Researcher: A tyrosine on one of the target's strands lies against several binder side chains at once. The target is a single-stranded DNA-binding protein from leotiomyceta, and the binder is a nanobody, numbered sequentially along its chain.

Target: MTLVGRLGADPELTDTGKGQVIKYVVGTSYGPKENRQTSWFRVASFAPEGSPQRDLVMGLTKGTLVYLEGDATMRTYEDSDGKKQSSLSLVQTKVEVLKRPQPKEEEIAPEAANA

Starting binder: EVQLVESGGGLVQTGGSLRLSCTASGSPSDIEHEGWYRQVPGTQYELVAGIFGHGGKIYEDSVKGRFTISRDNAKNTLYLQMNSLKPEDTGMYYCAGDNEKEDGFSWGQGTQVTVSS

Folding the sequences together gives this model.
Amino acid sequence: MTLVGRLGADPELTDTGKGQVIKYVVGTSYGPKENRQTSWFRVASFAPEGSPQRDLVMGLTKGTLVYLEGDATMRTYEDSDGKKQSSLSLVQTKVEVLKRPQPKEEEIAPEAANA
Amino acid sequence: EVQLVESGGGLVQTGGSLRLSCTASGSPSDIEHEGWYRQVPGTQYELVAGIFGHGGKIYEDSVKGRFTISRDNAKNTLYLQMNSLKPEDTGMYYCAGDNEKEDGFSWGQGTQVTVSS
């Protein structure tokens, strides 16, 4: 699966007892305004400590625009407001930074991220 | 203000080819990380191909080896060459790119591609 989207929050490093995983969320907003679809993807990265990919992922921040490849499992649910939402869980195979947010302009994450 | 206009869609038989064009006008320098997206109505949009600010190209797995994205910077035009077309390539094709002046990407109106068996 391939996508272009923005981080909803800074990544979090978690020690699972079997190794480390970095978790982050990416939101997409595809389509012209009249027919726009928003989707959220929970992403896990297993890049080893000290690797360039580990440094890249830990350097991602809220609002960063990325290209992402990953292996996916789809989940659909209703949010607390009763709106239908799609949630996709990904194991990252590739990530590329397209655009970092500027420090003096606080980027608003895709509408579902509420960051 | 950036305006994106797609063209080049149409009806073609399986195995045929089409070349899509997307011309940016207004403030074309405000748009980056351009790509082609497609939708069959009633389904989700999908990223088909992208070209990033440093010239890097990506393709969805189902179109690799068949589709080629390119850009003519002098004409502010993004292209998608589609070869060996299949009925599953049928859909509305949109160009889009990142634009600082909107709540995300700027999107064109779309061009219909229909591949008959």

How do they meet?

Modeller: Every structure and outcome here is computed, with no experimental check. That tyrosine, target Tyr67, touches binder Leu47, Phe52 and Ile58. Binder His33 sits against target Leu98, while CDR3 reaches target Val4, Arg6, Leu65 and Lys99. The binder's framework aromatics Tyr37, Tyr45, Tyr94 and Trp107 gather around the target stretch from Tyr30 through Pro32.

Researcher: What's the verdict on changing binder Phe52 to Gly and Glu100 to Arg?

Modeller: Unfavorable: much weaker predicted binding. Phe52, in CDR2, rests on target Tyr67, Glu96 and Leu98, and glycine removes that ring. Glu100, in CDR3, grazes target Lys99, which arginine might repel. The variant has no reliable pose, so both explanations are inferences.

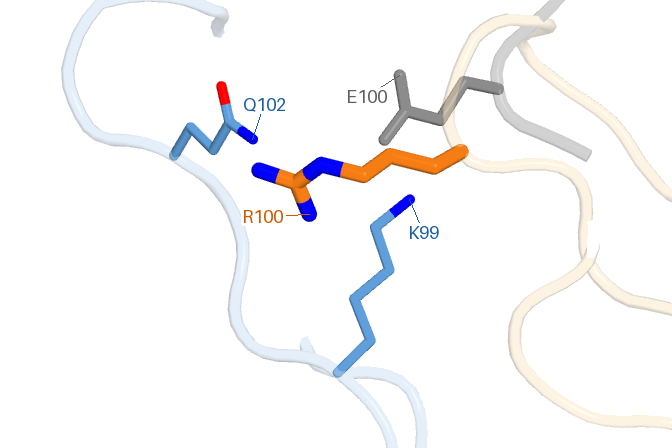
Glu100 to Arg, overlaid on the earlier pose near target Lys99 and Gln102, with the old side chain gray, the new one orange and target residues blue. Each close-up shows one of several predicted models, with close polar atoms joined by dashes; the discussion ignores those that don't recur across predictions.

Researcher: With Phe52 to Met and Phe105 to Ser, would predicted binding suffer?

Modeller: Yes, it is predicted to suffer badly. Phe105, in CDR3, covers target Val4 and Leu65, a nonpolar patch that small, polar serine probably suits poorly. Methionine stays hydrophobic but lacks a flat ring. No dependable arrangement emerges.

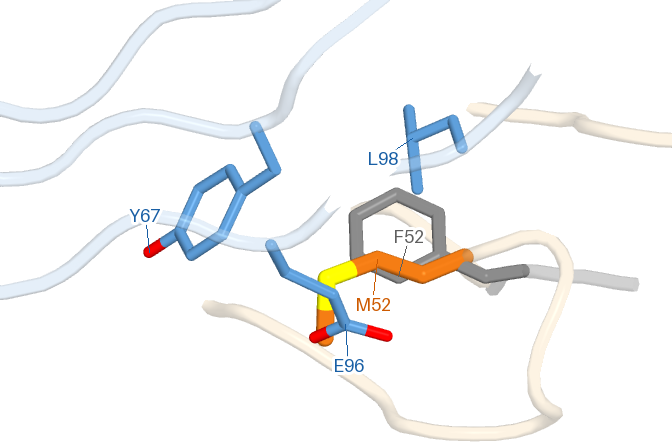
Phe52 to Met, overlaid on the earlier pose beside target Tyr67, Glu96 and Leu98.

Researcher: Is it true that Phe52 to Tyr and Tyr59 to Phe would leave modelled binding unaffected?

Modeller: No, modelled binding drops sharply. One CDR2 ring gains a hydroxyl, while another, which only brushes target Thr2, loses one. Burying a hydroxyl near target Leu98 could be costly, but the complex is too uncertain to show that.

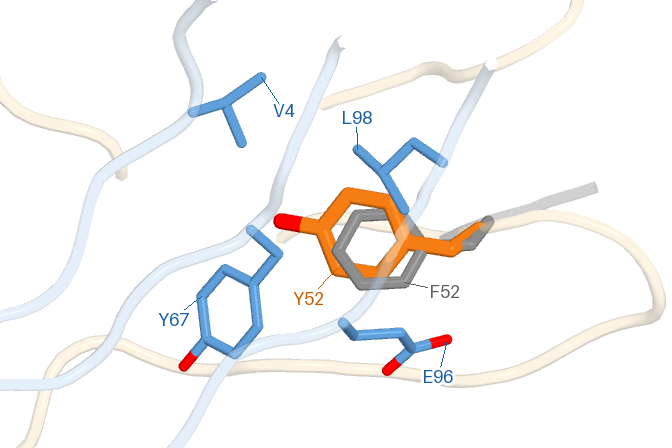
Phe52 to Tyr, placed on the earlier pose among target Val4, Tyr67, Glu96 and Leu98.

Researcher: What's your best estimate for Ile58 to Lys with Tyr59 to Glu: do they strengthen, weaken or preserve binding?

Modeller: They roughly preserve it, by this estimate. In CDR2, Lys58 keeps isoleucine's contact with target Tyr67 and adds a salt bridge to target Glu96, but approaches the target's positive Lys94. Glu59 loses the light touch on target Thr2. Gains and costs may cancel, and the starting design remains the running best.

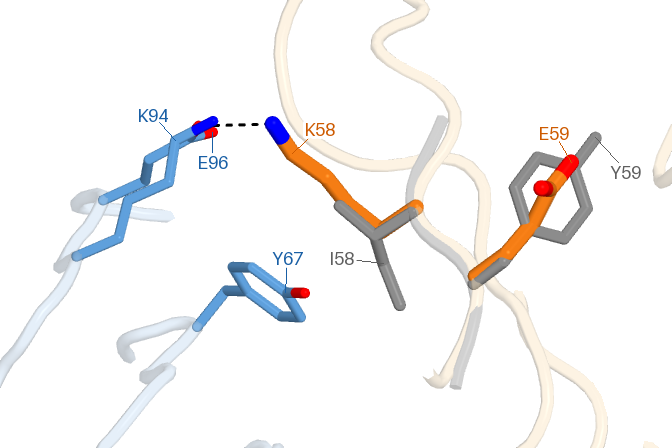
Ile58 to Lys and Tyr59 to Glu, with target Tyr67, Lys94 and Glu96.

Researcher: Would Phe52 to Leu and Phe105 to Val tighten or loosen the grip?

Modeller: Loosen it greatly, in the prediction, leaving the binder's placement unsettled. Both side chains remain nonpolar, so hydrophobicity alone seems insufficient. Smaller groups may cover target Tyr67 or Leu65 less fully than the rings do.

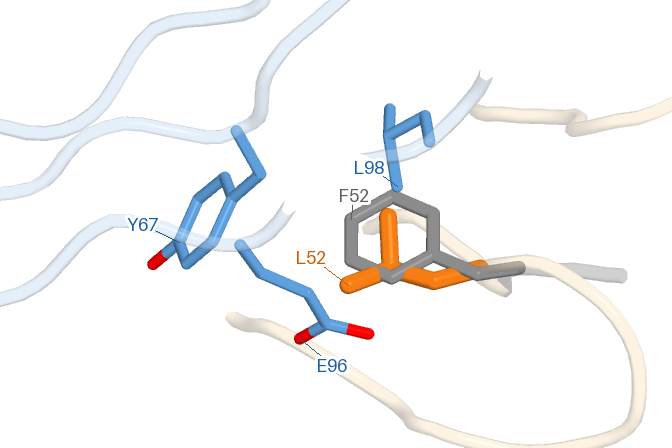
Phe52 to Leu, superimposed on the earlier pose by target Tyr67, Glu96 and Leu98.

Researcher: Is Phe52 to Ile with Glu100 to Trp harmful or helpful?

Modeller: Very harmful, according to the prediction. Branched isoleucine replaces the ring against target Tyr67, and a bulky indole replaces the negative charge near target Lys99. Without a trustworthy pose, either could be responsible.

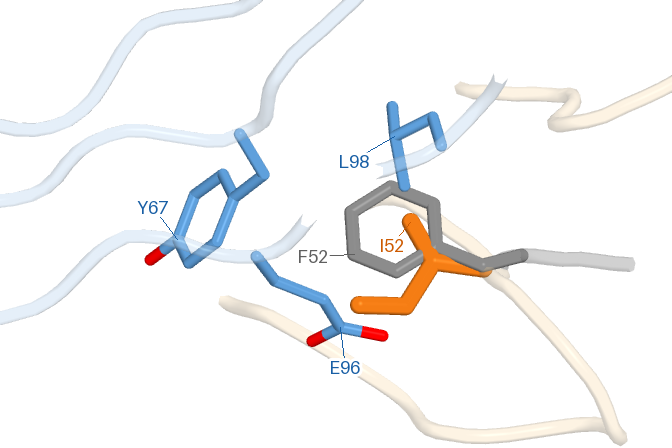
Phe52 to Ile, overlaid on the earlier pose with target Tyr67, Glu96 and Leu98.

Researcher: What's the verdict on Phe52 to Tyr with Phe105 to Gln?

Modeller: Unfavorable: far weaker computed binding, with no convincing placement. Both substitutions bring polar groups to surfaces that phenylalanine covers, around target Leu98 and Val4, where they may lack hydrogen-bond partners.

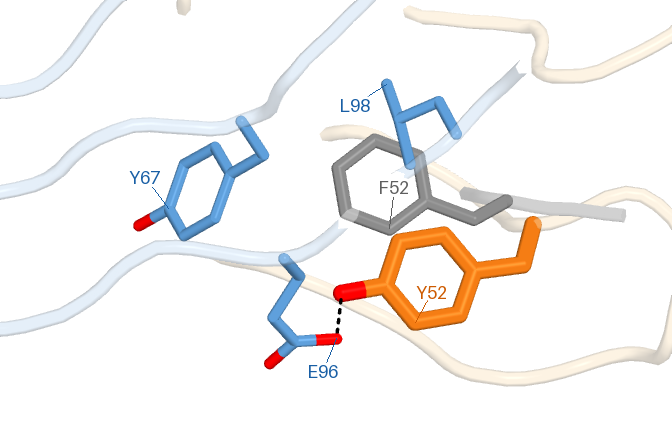
Phe52 to Tyr, with target Tyr67, Glu96 and Leu98.

Researcher: With Asp98 to Gly and Phe105 to Tyr, would predicted binding suffer?

Modeller: Yes, it is expected to suffer severely. Binder Asp98, in CDR3, forms salt bridges with target Arg6 and Lys99 and touches target Leu65. Glycine cannot make those bridges, and tyrosine adds a hydroxyl by the nonpolar patch. The new contacts cannot be read reliably.

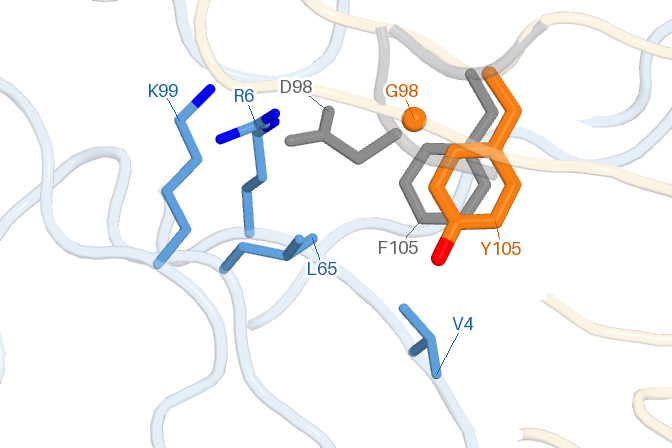
Asp98 to Gly and Phe105 to Tyr, placed on the earlier pose near target Val4, Arg6, Leu65 and Lys99.

Researcher: Would Ile58 to Arg and Asp98 to Glu leave modelled binding unaffected?

Modeller: No, modelled binding rises, and this variant becomes the running best. Arg58 still leans on target Tyr67 and gains a salt bridge to target Glu96, despite target Lys94 nearby. Binder Glu98 retains aspartate's contacts and also lies against target Lys99, plausibly thanks to its extra length. Either substitution could supply the gain, and both carry forward.

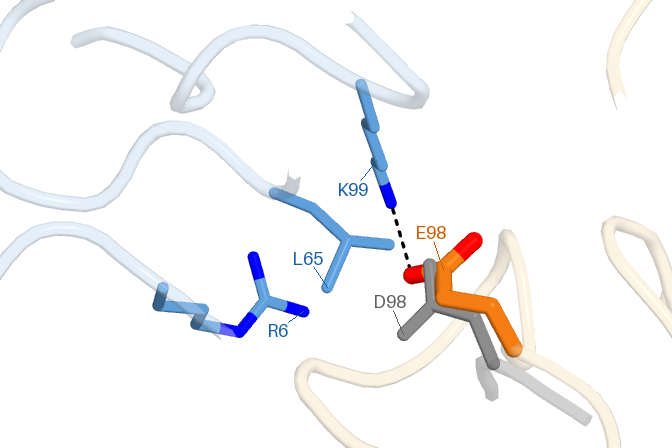
Asp98 to Glu, with target Arg6, Leu65 and Lys99.

Researcher: By your estimate, do Arg58 to Ser and Phe105 to Pro strengthen, weaken or preserve binding?

Modeller: They weaken it greatly, by this estimate. Ser58 touches target Tyr67 but loses the bridge to target Glu96. Pro105 gives up target Val4 and Leu65 for a backbone hydrogen bond to target Arg36. The disruption seems to spread: binder Glu98 loses target Lys99, and binder Tyr45 loses its hydrogen bond to the backbone of target Asn35.

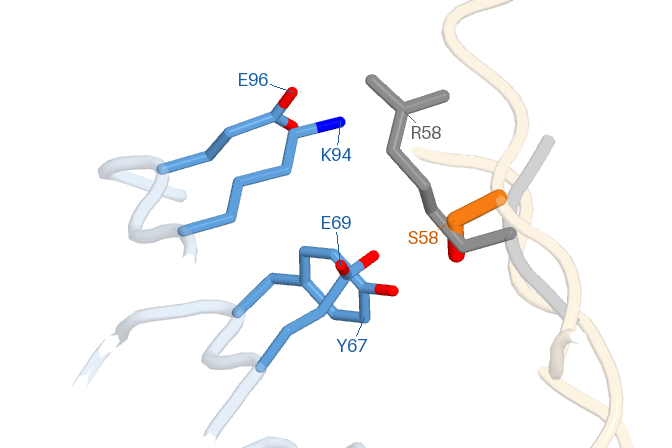
Arg58 to Ser, with target Tyr67, Glu69, Lys94 and Glu96.

Researcher: Would Asn99 to Arg and Asp103 to Asn tighten or loosen the grip?

Modeller: Loosen it sharply, as modelled. Of these CDR3 residues, Asn99 only skims target Lys99 and Asp103 has no stable partner. Neither replacement finds one, the binder shifts, and its Leu47 leaves target Thr2. Local contacts explain little, though a more positive loop may be unwelcome near target Arg6 and Lys99.

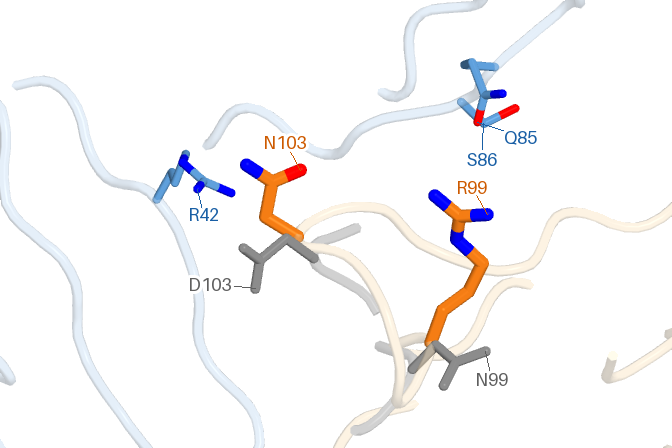
Asn99 to Arg and Asp103 to Asn, with the old binder laid onto the new pose near target Arg42, Gln85 and Ser86.

Researcher: Is His33 to Leu with Phe52 to Leu harmful or helpful?

Modeller: Strongly harmful to predicted binding, with no clear pose. His33, in CDR1, rests on target Leu98 and hydrogen-bonds to its backbone, a bond leucine's side chain cannot make. Also gone is the Phe52 ring, which in the running best spans target Val4, Tyr67 and Leu98.

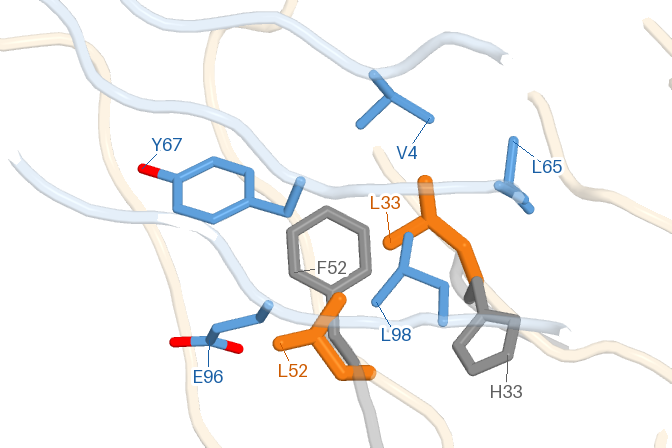
His33 to Leu and Phe52 to Leu, overlaid on the earlier pose by target Val4, Leu65, Tyr67, Glu96 and Leu98.

Researcher: And the verdict on Phe52 to Ile with Phe105 to Asn?

Modeller: Unfavorable: much weaker expected binding. Ile52 keeps target Tyr67 and Leu98 but misses Val4, and Asn105 leaves the nonpolar patch to bond with the backbone of target Ser29. The binder moves, gaining contacts at target Thr2 and Phe41. These apparently cannot compensate, as binder His33 also loses its hydrogen bond and binder Tyr45 slips off target Gly31 and Pro32.

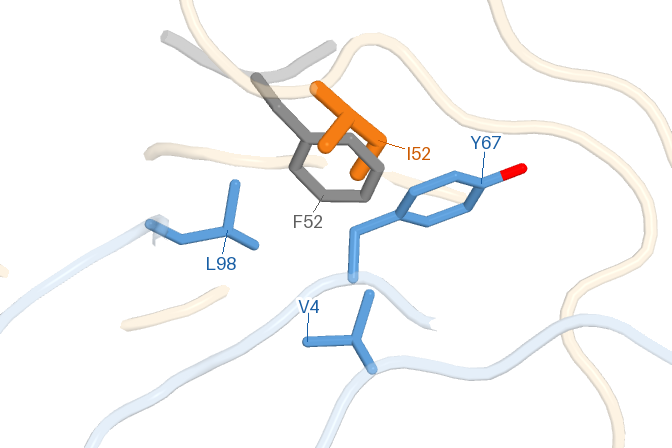
Phe52 to Ile, with target Val4, Tyr67 and Leu98.

Researcher: With His33 to Trp and Phe52 to Met, would predicted binding suffer?

Modeller: Yes, heavily, in the prediction. Trp33 spreads over target Val4, Tyr67 and Leu98 but lacks histidine's bond to the backbone. Met52 trades target Val4 for Glu96. Broader packing at binder position 33 apparently does not repay what the pair loses.

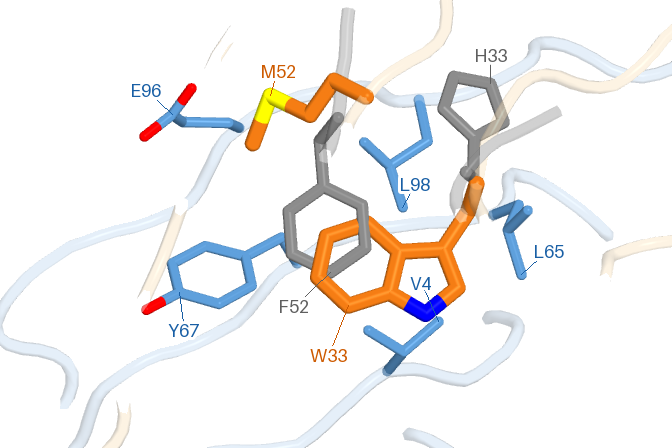
His33 to Trp and Phe52 to Met, with target Val4, Leu65, Tyr67, Glu96 and Leu98.

Researcher: Is it true that His33 to Lys and Glu98 to Asp would leave modelled binding unaffected?

Modeller: No, modelled binding falls steeply, and the pose becomes uncertain. Aspartate already bridges target Arg6 and Lys99 in the starting design, so suspicion falls more on lysine, which puts a flexible charge by target Leu98. The variant doesn't separate the two.

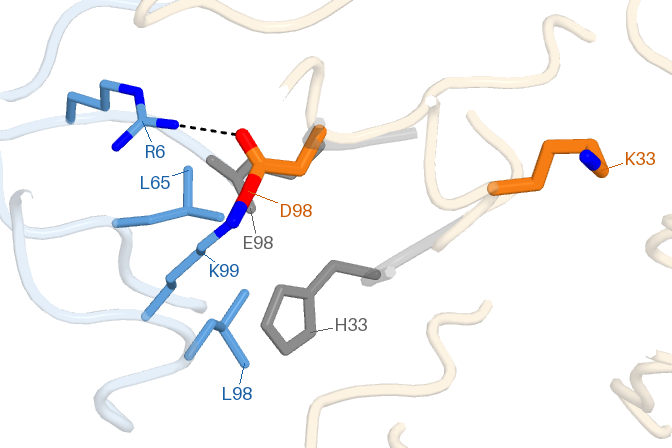
His33 to Lys and Glu98 to Asp, with target Arg6, Leu65, Leu98 and Lys99.

Researcher: What's your estimate for Arg58 to Ala with Phe105 to Trp: stronger, weaker or unchanged binding?

Modeller: Far weaker, by this estimate. Alanine cannot pair with target Glu96, and tryptophan may be too large for phenylalanine's place on target Val4 and Leu65. There is no firm structure to confirm either idea.

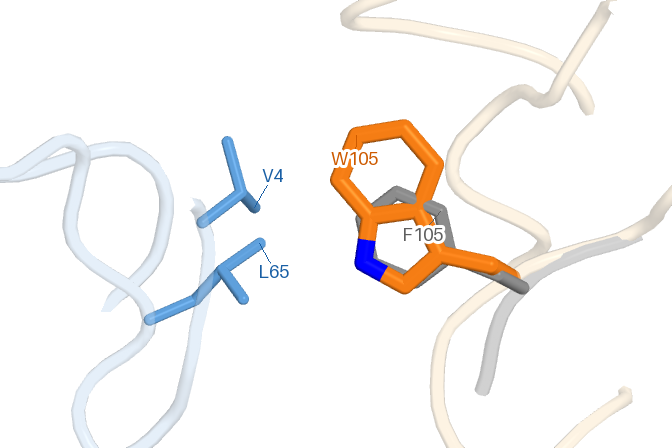
Phe105 to Trp, placed on the earlier pose beside target Val4 and Leu65.

Researcher: Would Tyr59 to Pro and Glu98 to Leu tighten or loosen the grip?

Modeller: Tighten it, as predicted, and both join the running best. Pro59 settles against target Thr2, which tyrosine only grazes. Binder Leu98 loses glutamate's salt bridges but keeps its packing against target Leu65 and Lys99, while the backbone of binder Asp103 gains a hydrogen bond to target Arg6. Leucine may be easier to bury than a charge, but its share of the gain can't be separated from proline's.

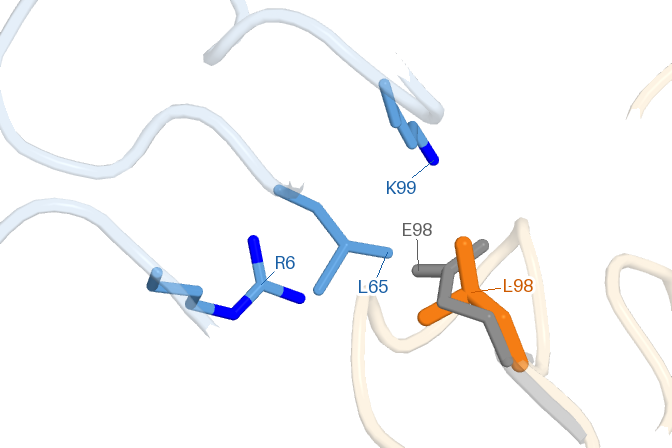
Glu98 to Leu, with target Arg6, Leu65 and Lys99.

Researcher: Is Phe52 to Ile with Lys57 to Thr harmful or helpful?

Modeller: Harmful, going by the prediction, so neither is kept. Ile52 again misses target Val4, and CDR2 position 57 has no lasting target contact before or after. Binder Glu60 gains a hydrogen bond to target Thr2, but binder Pro59 loses its hold there. The lost packing probably outweighs the new bond.

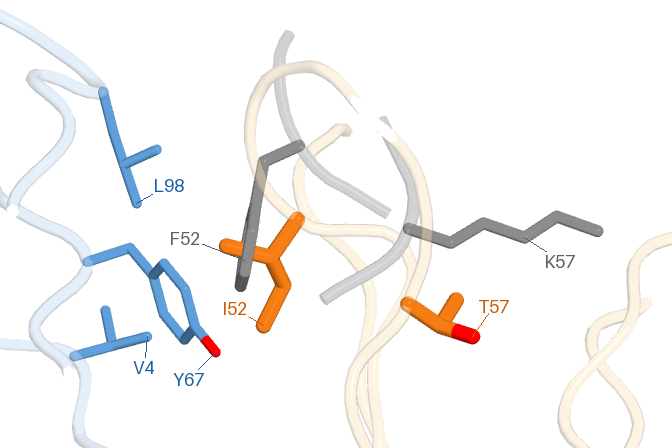
Phe52 to Ile and Lys57 to Thr, with target Val4, Tyr67 and Leu98.

Researcher: Which design comes out best overall?

Modeller: The one that differs from the start by Ile58 to Arg, Tyr59 to Pro and Asp98 to Leu. It has better predicted binding and a confidently modelled interface.

Final binder: EVQLVESGGGLVQTGGSLRLSCTASGSPSDIEHEGWYRQVPGTQYELVAGIFGHGGKRPEDSVKGRFTISRDNAKNTLYLQMNSLKPEDTGMYYCAGLNEKEDGFSWGQGTQVTVSS

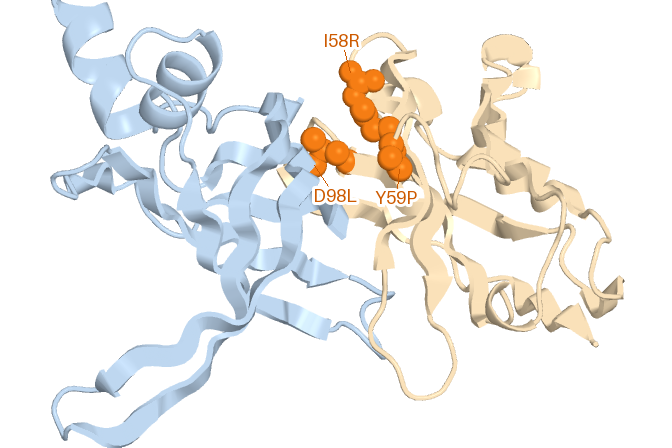
The whole final complex, target pale blue and binder pale orange, with side chains that differ from the start as orange spheres.

Researcher: So what does this target want from a binder?

Modeller: The predictions favor phenylalanines at binder positions 52 and 105, covering target Val4, Leu65, Tyr67 and Leu98, and histidine at 33, bonding to the target backbone. Every variant replacing one of these fares worse, though always with a second substitution present.

Around that core, they favor binder Arg58 reaching target Glu96, Pro59 against target Thr2, and Leu98 against target Leu65 and Lys99. Binder position 98 need not be acidic: in the final design, binder Asp103 forms the salt bridges to target Arg6 and Lys99. The framework aromatics stay around target Tyr30 through Pro32, although no substitution tests them.

The predictions argue against shrinking, enlarging or adding polarity to the two phenylalanines, giving up the histidine's hydrogen bond, and making CDR3 more positive around positions 99 to 103.